Designing an antibody against an MPN domain-containing protein

The site on this MPN domain-containing protein from Sphingopyxis poses a problem of mixed chemistry: its helices present nonpolar side chains alongside charged ones. An antibody Fv must cover the greasy surface without burying a charge that has no partner. All structures and binding outcomes here, however plausible, are computed rather than measured.

Target sequence: MAGLREQSARSPVHAGDSRLHDYLLIQLNDAPTERLHAIFVDSVSDYIADEQIADGTITHVSASLRALLAHAFEAEAHGVILAHNHPSGSSEPSAADEAFTAKIGGLLAAVDIRLHDHLIVGGGRVVSMRARGLL

Starting design: VH: EVQLVQSGAEVKKPGSSVKVSCKASGYTFDDHFISWVRQAPGQGLEWMGEIVPLIGLTYYAQKFQGRVTITADESTSTAYMELSSLRSEDTAVYYCARLDIDDLHLDYWGQGTLVTVSS VL: NFMLTQPHSVSESPGKTVTISCTRSSGGDFRPLVQWYQQRPGSAPTTVIYRGDERPSGVPDRFSGSIDSSSNSASLTISGLKTEDEADYYCQSADSSITTLVFGGGTKLTVL

A model of the two together, with the target as the first chain:
């Protein structure tokens, strides 16, 4: 979204950034399906780009990984912040979220891309998996 | 229809190497991982390692680290497992299997390749 | 790392019910997923249960799976036993990463 890009240009974007949380709430909080979103940053955590990676039931990690890598390499990203919503309105990370995050994090690390955090959006809240000790 | 077809049985001498192939068909090769599992006569299933064909990343069981090499050729949809410094204890049926990484489920298996190590 | 422990063998009569256990040795709980494979002599394994309790297409509903997180165990239950069910059965799990798959030692089911 143009607002996030303009506000984040040439400055760090952190998982706790209120501007980032406001943006994610607008994009994801009321979505009727699960949506996976990625925010790509450079080696000093400056914002590069953000993209929707998946929409609807996540069917395969390999499908998300290919899309993630394609966008990350196009952006020359060194890091990524993931976010997704729960249509139920829960902001609590599920066991499936933990397993997905661990798998994606390990695969990204193998190609020198750091997974900075995974943010869960629901019920007007944004919950950091890293702050919960789940990364 | 998903199929994994492995190379034929081999008889090897101690100290040599064996390379088993696993040709995949019926799906997009890079969309799934390939695991290798062996089974010695009268024994259970033993996971050896796996490959992520999309990026060439491998994971190996600690027991086989340093002796096993798993590779993939995207252009032929074929995975390979090479085991070096063979001993009689390596006599086993070697399976490739497709890993569904969301479930960590080996959903399709090759027919198996008997490797016999004898002098 | 962890181990999965299964009974070495079980036996039961046709028409009866058998339960095969699979117990994780240490570390966290069974996260979401345990698979069960059936292997007949001379054949590759085939799935009878995945994701703890799901059946692939073609597997009879007399095969069922369950997970008991409080005891760190999973169970495969086969009701209405048939002689064709005589096989080896393996449970399989993994840690929360993709670096290790772990098999149980296997259980030989004899249908007498």
């Amino acid at each position: 979204m143009a607002g996030l890009r303009e506000q984040s240009a040439r400055s760090p974007v952190h998982a706790g950034d209120s501007r980032l949380h406001d943006y994610l709430l607008i994009q994801l909080n009321d979505a009727p399906t699960e949506r996976l979103h990625a925010i790509f940053v450079d080696s000093v955590s400056d914002y590069i780009a953000d993209e929707q990676i998946a929409d609807g039931t996540i069917t395969h990690v390999s499908a998300s990984l290919r899309a993630l890598l394609a966008h990350a390499f196009e952006a020359e990203a060194h890091g990524v912040i993931l976010a997704h919503n729960h249509p139920s309105g829960s902001s609590e990370p599920s066991a499936a979220d933990e397993a997905f995050t661990a798998k994606i994090g390990g695969l990204l690390a193998a190609v020198d891309i750091r997974l900075h955090d995974h943010l869960i959006v629901g019920g007007g809240r944004v919950v950091s998996m890293r702050a919960r000790g789940l990364l | 229809e998903v199929q994994l077809v492995q190379s034929g049985a081999e008889v090897k001498k101690p100290g040599s190497s064996v390379k088993v192939s696993c040709k995949a068909s019926g799906y997009t090769f890079d969309d799934h991982f390939i695991s290798w599992v062996r089974q010695a006569p009268g024994q259970g299933l033993e996971w050896m390692g796996e490959i992520v064909p999309l990026i060439g990343l491998t994971y190996y069981a600690q027991k086989f680290q340093g002796r096993v090499t798993i590779t993939a050729d995207e252009s032929t949809s074929t995975a390979y497992m090479e085991l070096s410094s063979l001993r009689s204890e390596d006599t086993a049926v070697y399976y490739c299997a497709r890993l569904d990484i969301d479930d960590l489920h080996l959903d399709y298996w090759g027919q198996g390749t008997l490797v016999t190590v004898s002098s | 790392n962890f181990m999965l422990t299964q009974p070495h063998s079980v036996s039961e009569s046709p028409g009866k019910t058998v339960t095969i256990s699979c117990t994780r040795s240490s570390g966290g709980d069974f996260r979401p997923l345990v698979q069960w494979y059936q292997q007949r002599p001379g054949s590759a394994p085939t799935t009878v249960i995945y994701r703890g309790d799901e059946r692939p297409s073609g597997v009879p509903d007399r095969f069922s799976g369950s997970i008991d997180s409080s005891s760190n165990s999973a169970s495969l239950t086969i009701s209405g036993l048939k002689t064709e069910d005589e096989a080896d059965y393996y449970c399989q799990s993994a840690d929360s990463s993709i670096t290790t798959l772990v098999f149980g030692g296997g259980t030989k089911l004899t249908v007498l």

Numbering is sequential along each chain, not by an antibody scheme. Each mutant is compared with the working design, the best so far.

Is the antibody a worse binder after heavy I101Y?

Prediction: Yes, it is expected to bind worse. In CDR-H3, isoleucine rests against target V61 while its backbone hydrogen-bonds to target K103. Tyrosine lies against target S62, L65 and K103 but lacks that bond, perhaps because the larger ring displaces the loop.

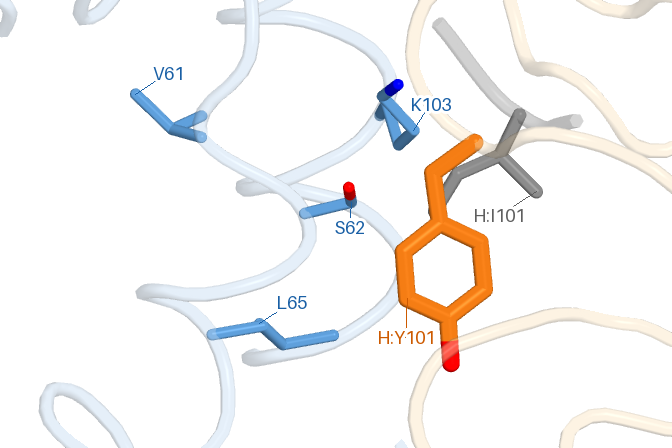
Heavy I101Y, with the old side chain gray, the new one orange, and target V61, S62, L65 and K103 blue. The close-ups each come from a single predicted structure, whose polar contacts are dashed; the text counts only contacts that most of the models share.

Where does heavy F33W stand relative to the working design?

Prediction: Behind it. This CDR-H1 phenylalanine makes a nonpolar contact with target L107. The mutant cannot be placed reliably on the target, so crowding by the larger tryptophan is only a possible explanation.

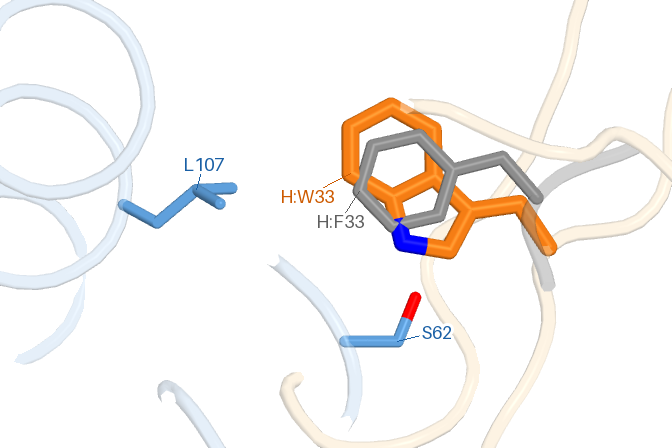
Heavy F33W with target S62 and L107.

Would dropping heavy Y59F mean missing a better binder?

Prediction: No, modelled binding is about the same. The CDR-H2 tyrosine grazes target L107, whereas phenylalanine meets target A110, and heavy I55 trades target V111 for L69. The hydroxyl seems dispensable, but the replacement is not kept.

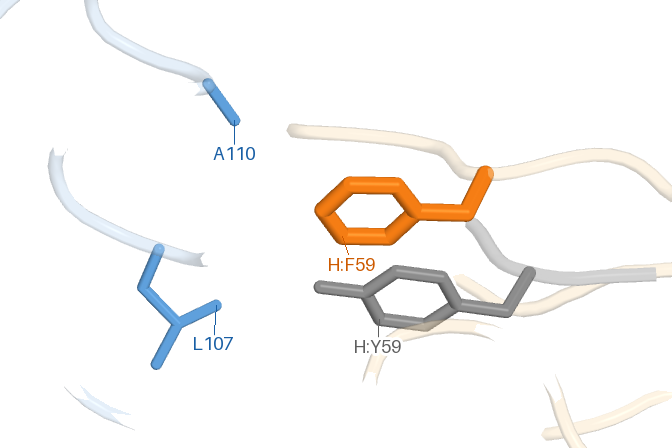
Heavy Y59F with target L107 and A110.

Can the heavy Y59V mutant out-bind the working design?

Prediction: No, it falls far short. No dependable binding arrangement emerges with valine. Tyrosine's slight contact with target L107 hardly explains so large a loss, but the tolerance of phenylalanine suggests that the ring supports the local structure.

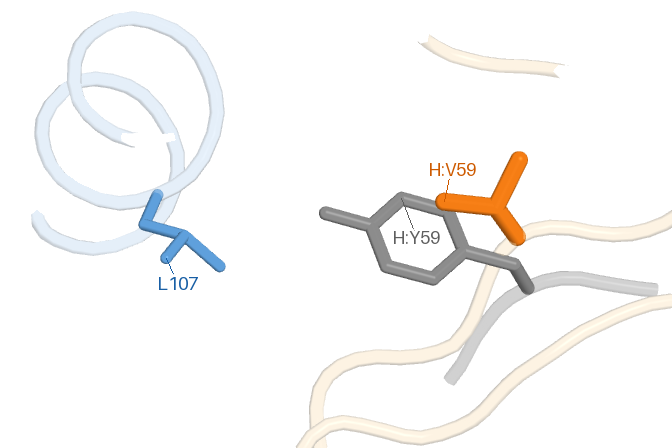
Heavy Y59V with target L107.

What is the verdict on heavy Y59P: tighter, looser or the same?

Prediction: Much looser. Tyrosine's brush with target L107 gives way to an uncertain complex. Proline removes the ring, as valine does, and may also distort the backbone.

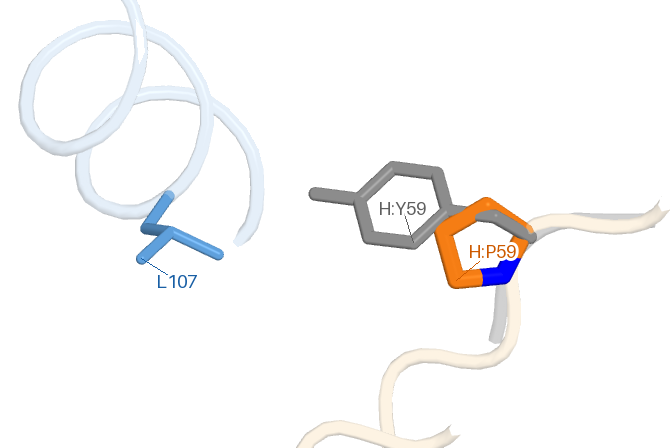
Heavy Y59P with target L107.

Does heavy D31Q make a worse binder than the working design?

Prediction: No, computed binding is about the same. The CDR-H1 aspartate forms a salt bridge with target R66, while glutamine only skims target S62. The bridge appears nonessential here, though with nothing gained, aspartate stays.

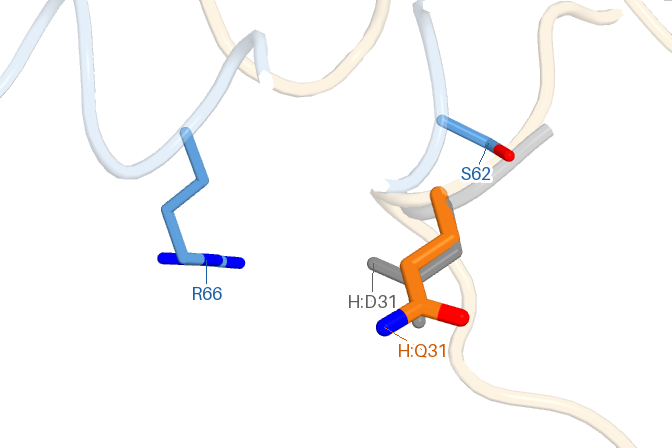
Heavy D31Q with target S62 and R66.

Where does light R31L place against the working design?

Prediction: Far behind. This CDR-L1 arginine has no persistent target contact, and the mutant has no reliable placement, so contacts do not explain the result. Losing a positive charge may matter even without a fixed partner.

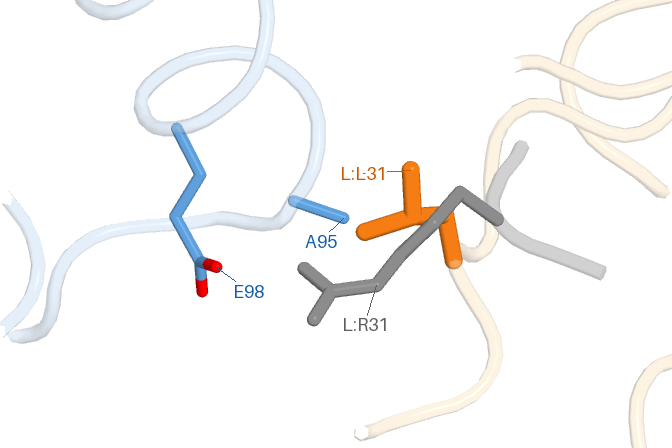
Light R31L with target A95 and E98.

Would passing over heavy I55Q forfeit a better binder?

Prediction: No, expected binding declines sharply. The CDR-H2 isoleucine sits against target V111, and glutamine leaves the complex ill defined. A polar amide is probably a poor match for this nonpolar patch.

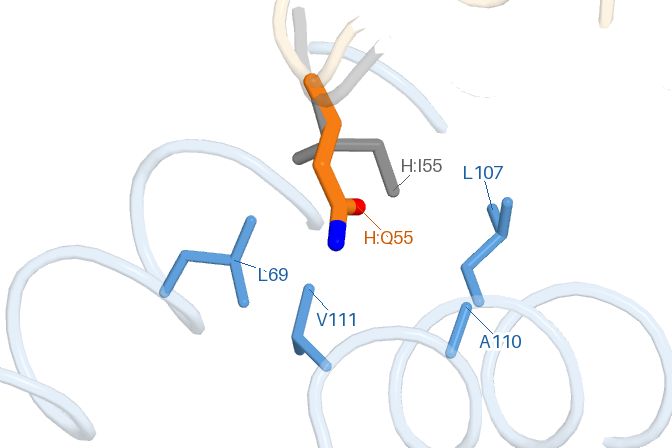
Heavy I55Q, overlaid on the earlier design's pose, with target L69, L107, A110 and V111.

Can heavy I55L together with heavy I101E out-bind the working design?

Prediction: No, the pair falls far short. The isoleucines touch target V111 and V61 respectively, and no trustworthy contacts can be assigned to their replacements. A charge beside target V61 may be costly, but neither replacement is tested alone.

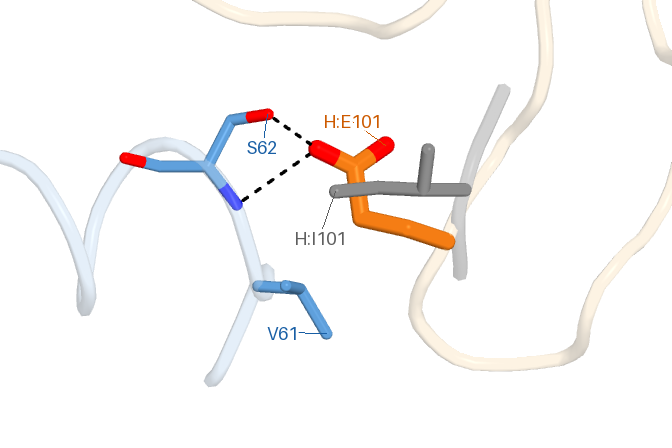
Heavy I101E with target V61 and S62.

Is binding tighter, looser or the same with heavy Y59R and heavy I101W?

Prediction: Much looser. The original residues reach target L107, V61 and K103, while the mutant finds no convincing fit. Ring loss at heavy 59 and bulk at heavy 101 both echo earlier setbacks, and either could be responsible.

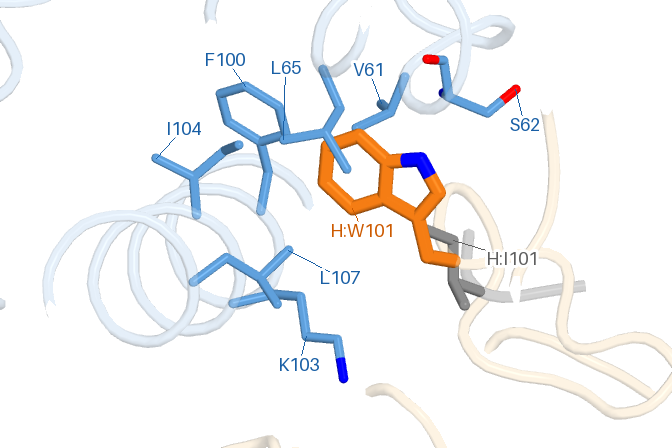
Heavy I101W with target residues including V61, L65, F100 and K103.

Is the antibody a worse binder after heavy D31Y?

Prediction: Yes, far worse. Tyrosine cannot form aspartate's salt bridge with target R66, and its own contacts are uncertain. Since glutamine gives up that bridge harmlessly, the bulky ring is the likelier problem.

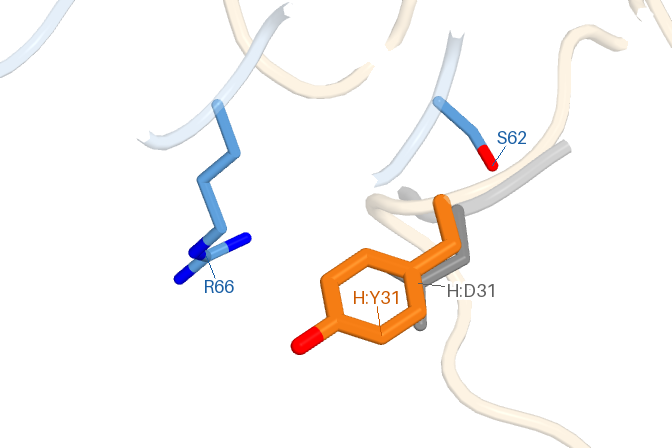
Heavy D31Y with target S62 and R66.

Where does heavy D30G combined with light I98L stand?

Prediction: Ahead of the working design, so both are carried forward. In CDR-H1, glycine gives up a faint contact with target R66. In CDR-L3, isoleucine touches target K103 and L107, whereas leucine lies against target E98 and A102.

The antibody shifts: heavy F33 meets target K103, heavy E50 forms a salt bridge with that lysine, and heavy I55 covers target L107. Hydrogen bonds from the heavy I101 backbone to target K103 and from heavy D102 to the target V61 backbone disappear. The new contacts plausibly outweigh these losses, but neither replacement can take the credit alone.

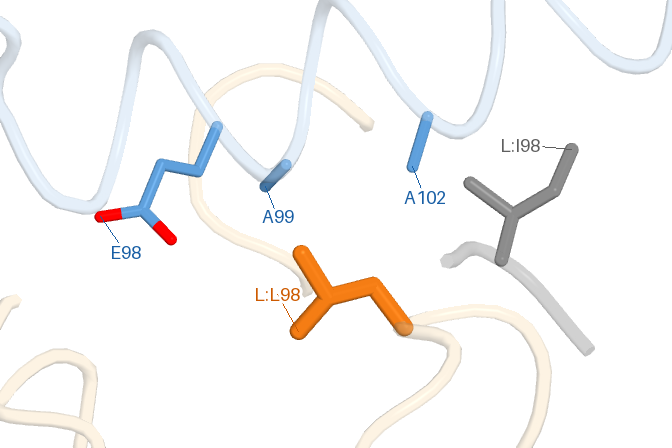
Light I98L, with the old binder overlaid on the new pose, beside target E98, A99 and A102.

Would dropping heavy V52L mean missing a better binder?

Prediction: Yes, modelled binding improves, and the replacement is kept. The CDR-H2 valine scarcely reaches target L65 and L107, while leucine settles against L65. Its extra length probably fills nonpolar space, outweighing the lost contact between heavy L57 and target A110.

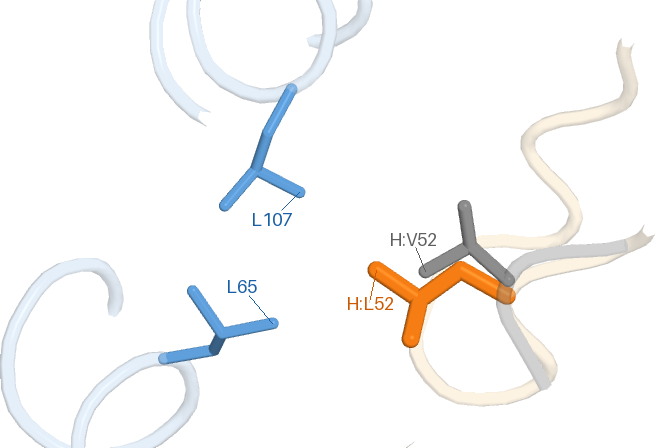
Heavy V52L with target L65 and L107.

Can heavy L104K out-bind the updated working design?

Prediction: No, it falls short. The CDR-H3 leucine lies against target A99 and K103, but lysine finds no lasting partner, possibly because like charges repel. The antibody moves, gaining contacts with target V61, S62 and A110. However, heavy F33 and E50 lose target K103, and heavy I55 loses target L107.

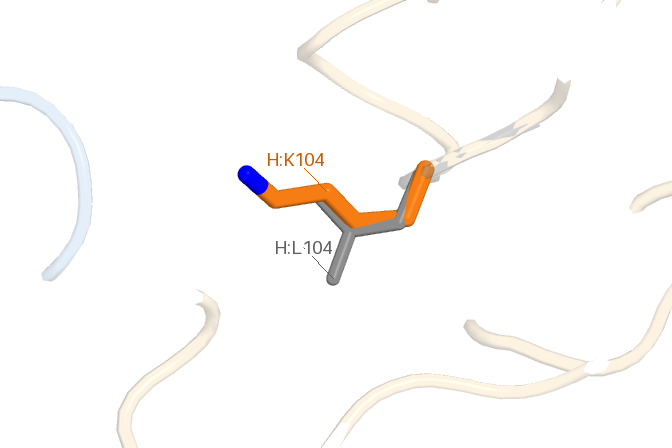
Heavy L104K, with the old binder overlaid on the new pose.

What is the verdict on heavy E50Y: tighter, looser or the same?

Prediction: Looser. The CDR-H2 glutamate pairs with target K103, while tyrosine holds no stable contact. As the antibody repositions, heavy D102 gains packing with target V61 and hydrogen bonds to target S62. Meanwhile heavy F33 leaves target K103, heavy I101 leaves target L65, and heavy E74 loses its salt bridge with target R66. The glutamate's charge pairing thus seems to help set the antibody's position.

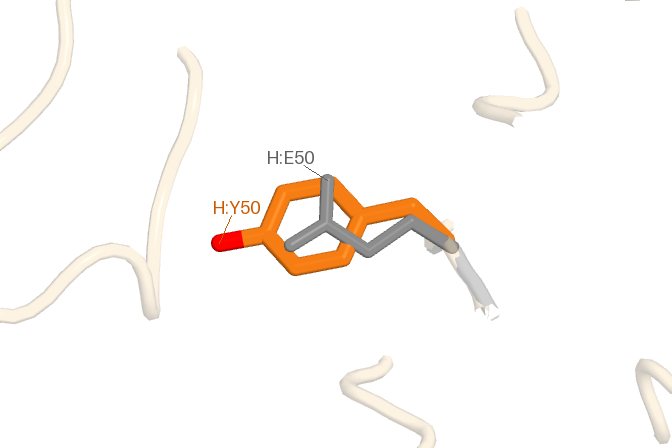
Heavy E50Y, with the old binder overlaid on the new pose.

Do heavy I101L and light L98D together make a worse binder?

Prediction: Yes, a far worse one. Heavy I101 now covers target V61, L65 and K103, and light L98 touches target E98 and A102. The mutant has no credible docked arrangement. Aspartate may repel target E98, or leucine's different branching may fit poorly, but the effects cannot be separated.

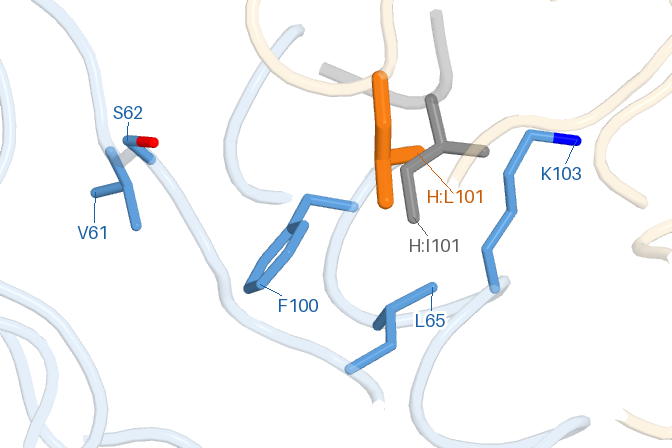
Heavy I101L with target V61, S62, L65, F100 and K103.

Where does heavy D102G stand relative to the working design?

Prediction: Ahead, and it is kept. The CDR-H3 aspartate hydrogen-bonds to target H60, while glycine only brushes target V61, A96 and F100. These contacts alone do not explain the gain. Removing a charge near nonpolar surface, or freeing the loop's backbone, may help.

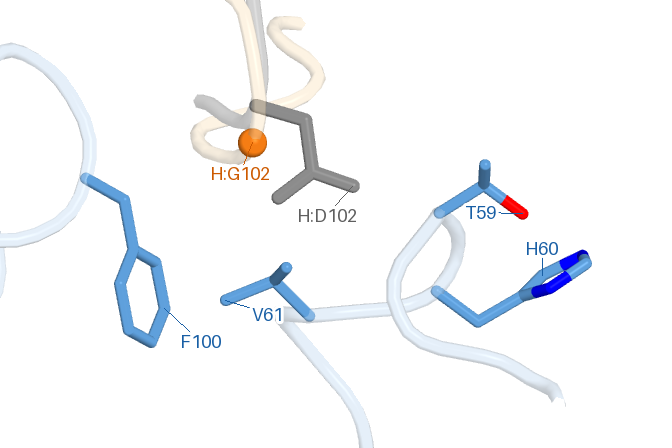
Heavy D102G with target T59, H60, V61 and F100.

The best design overall carries heavy D30G, V52L and D102G plus light I98L. It is predicted to bind far better than the start, with a confidently modelled interface.

Final design: VH: EVQLVQSGAEVKKPGSSVKVSCKASGYTFGDHFISWVRQAPGQGLEWMGEILPLIGLTYYAQKFQGRVTITADESTSTAYMELSSLRSEDTAVYYCARLDIGDLHLDYWGQGTLVTVSS VL: NFMLTQPHSVSESPGKTVTISCTRSSGGDFRPLVQWYQQRPGSAPTTVIYRGDERPSGVPDRFSGSIDSSSNSASLTISGLKTEDEADYYCQSADSSLTTLVFGGGTKLTVL

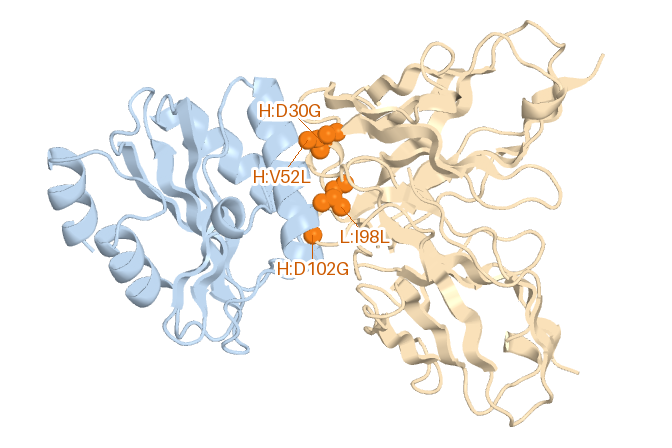
The final complex, with the target pale blue, the binder pale orange and side chains that differ from the start as orange spheres.

The predictions favor a nonpolar core with well-matched shapes: heavy I101 against target V61, L65 and F100, heavy L52 near target L65, heavy L54 against target R66 and L69, and heavy I55 against target L107. Target K103 is a focus, flanked by heavy F33, I101 and L104 and paired with acidic heavy E50. Light P32 and L33 cover target A95, and light L98 meets target E98 and A102.

Around this core, the favored design pairs basic light R31 with target E98, and polar heavy D31 and H32 with target R66 and S62. The predictions also prefer an aromatic ring at heavy 59 and glycine over aspartate at heavy 102. They disfavor bulkier rings at heavy 31, 33 and 101, polar or charged replacements at heavy 55 and 104, and trading the charge at heavy 50 or light 31 for a more hydrophobic side chain.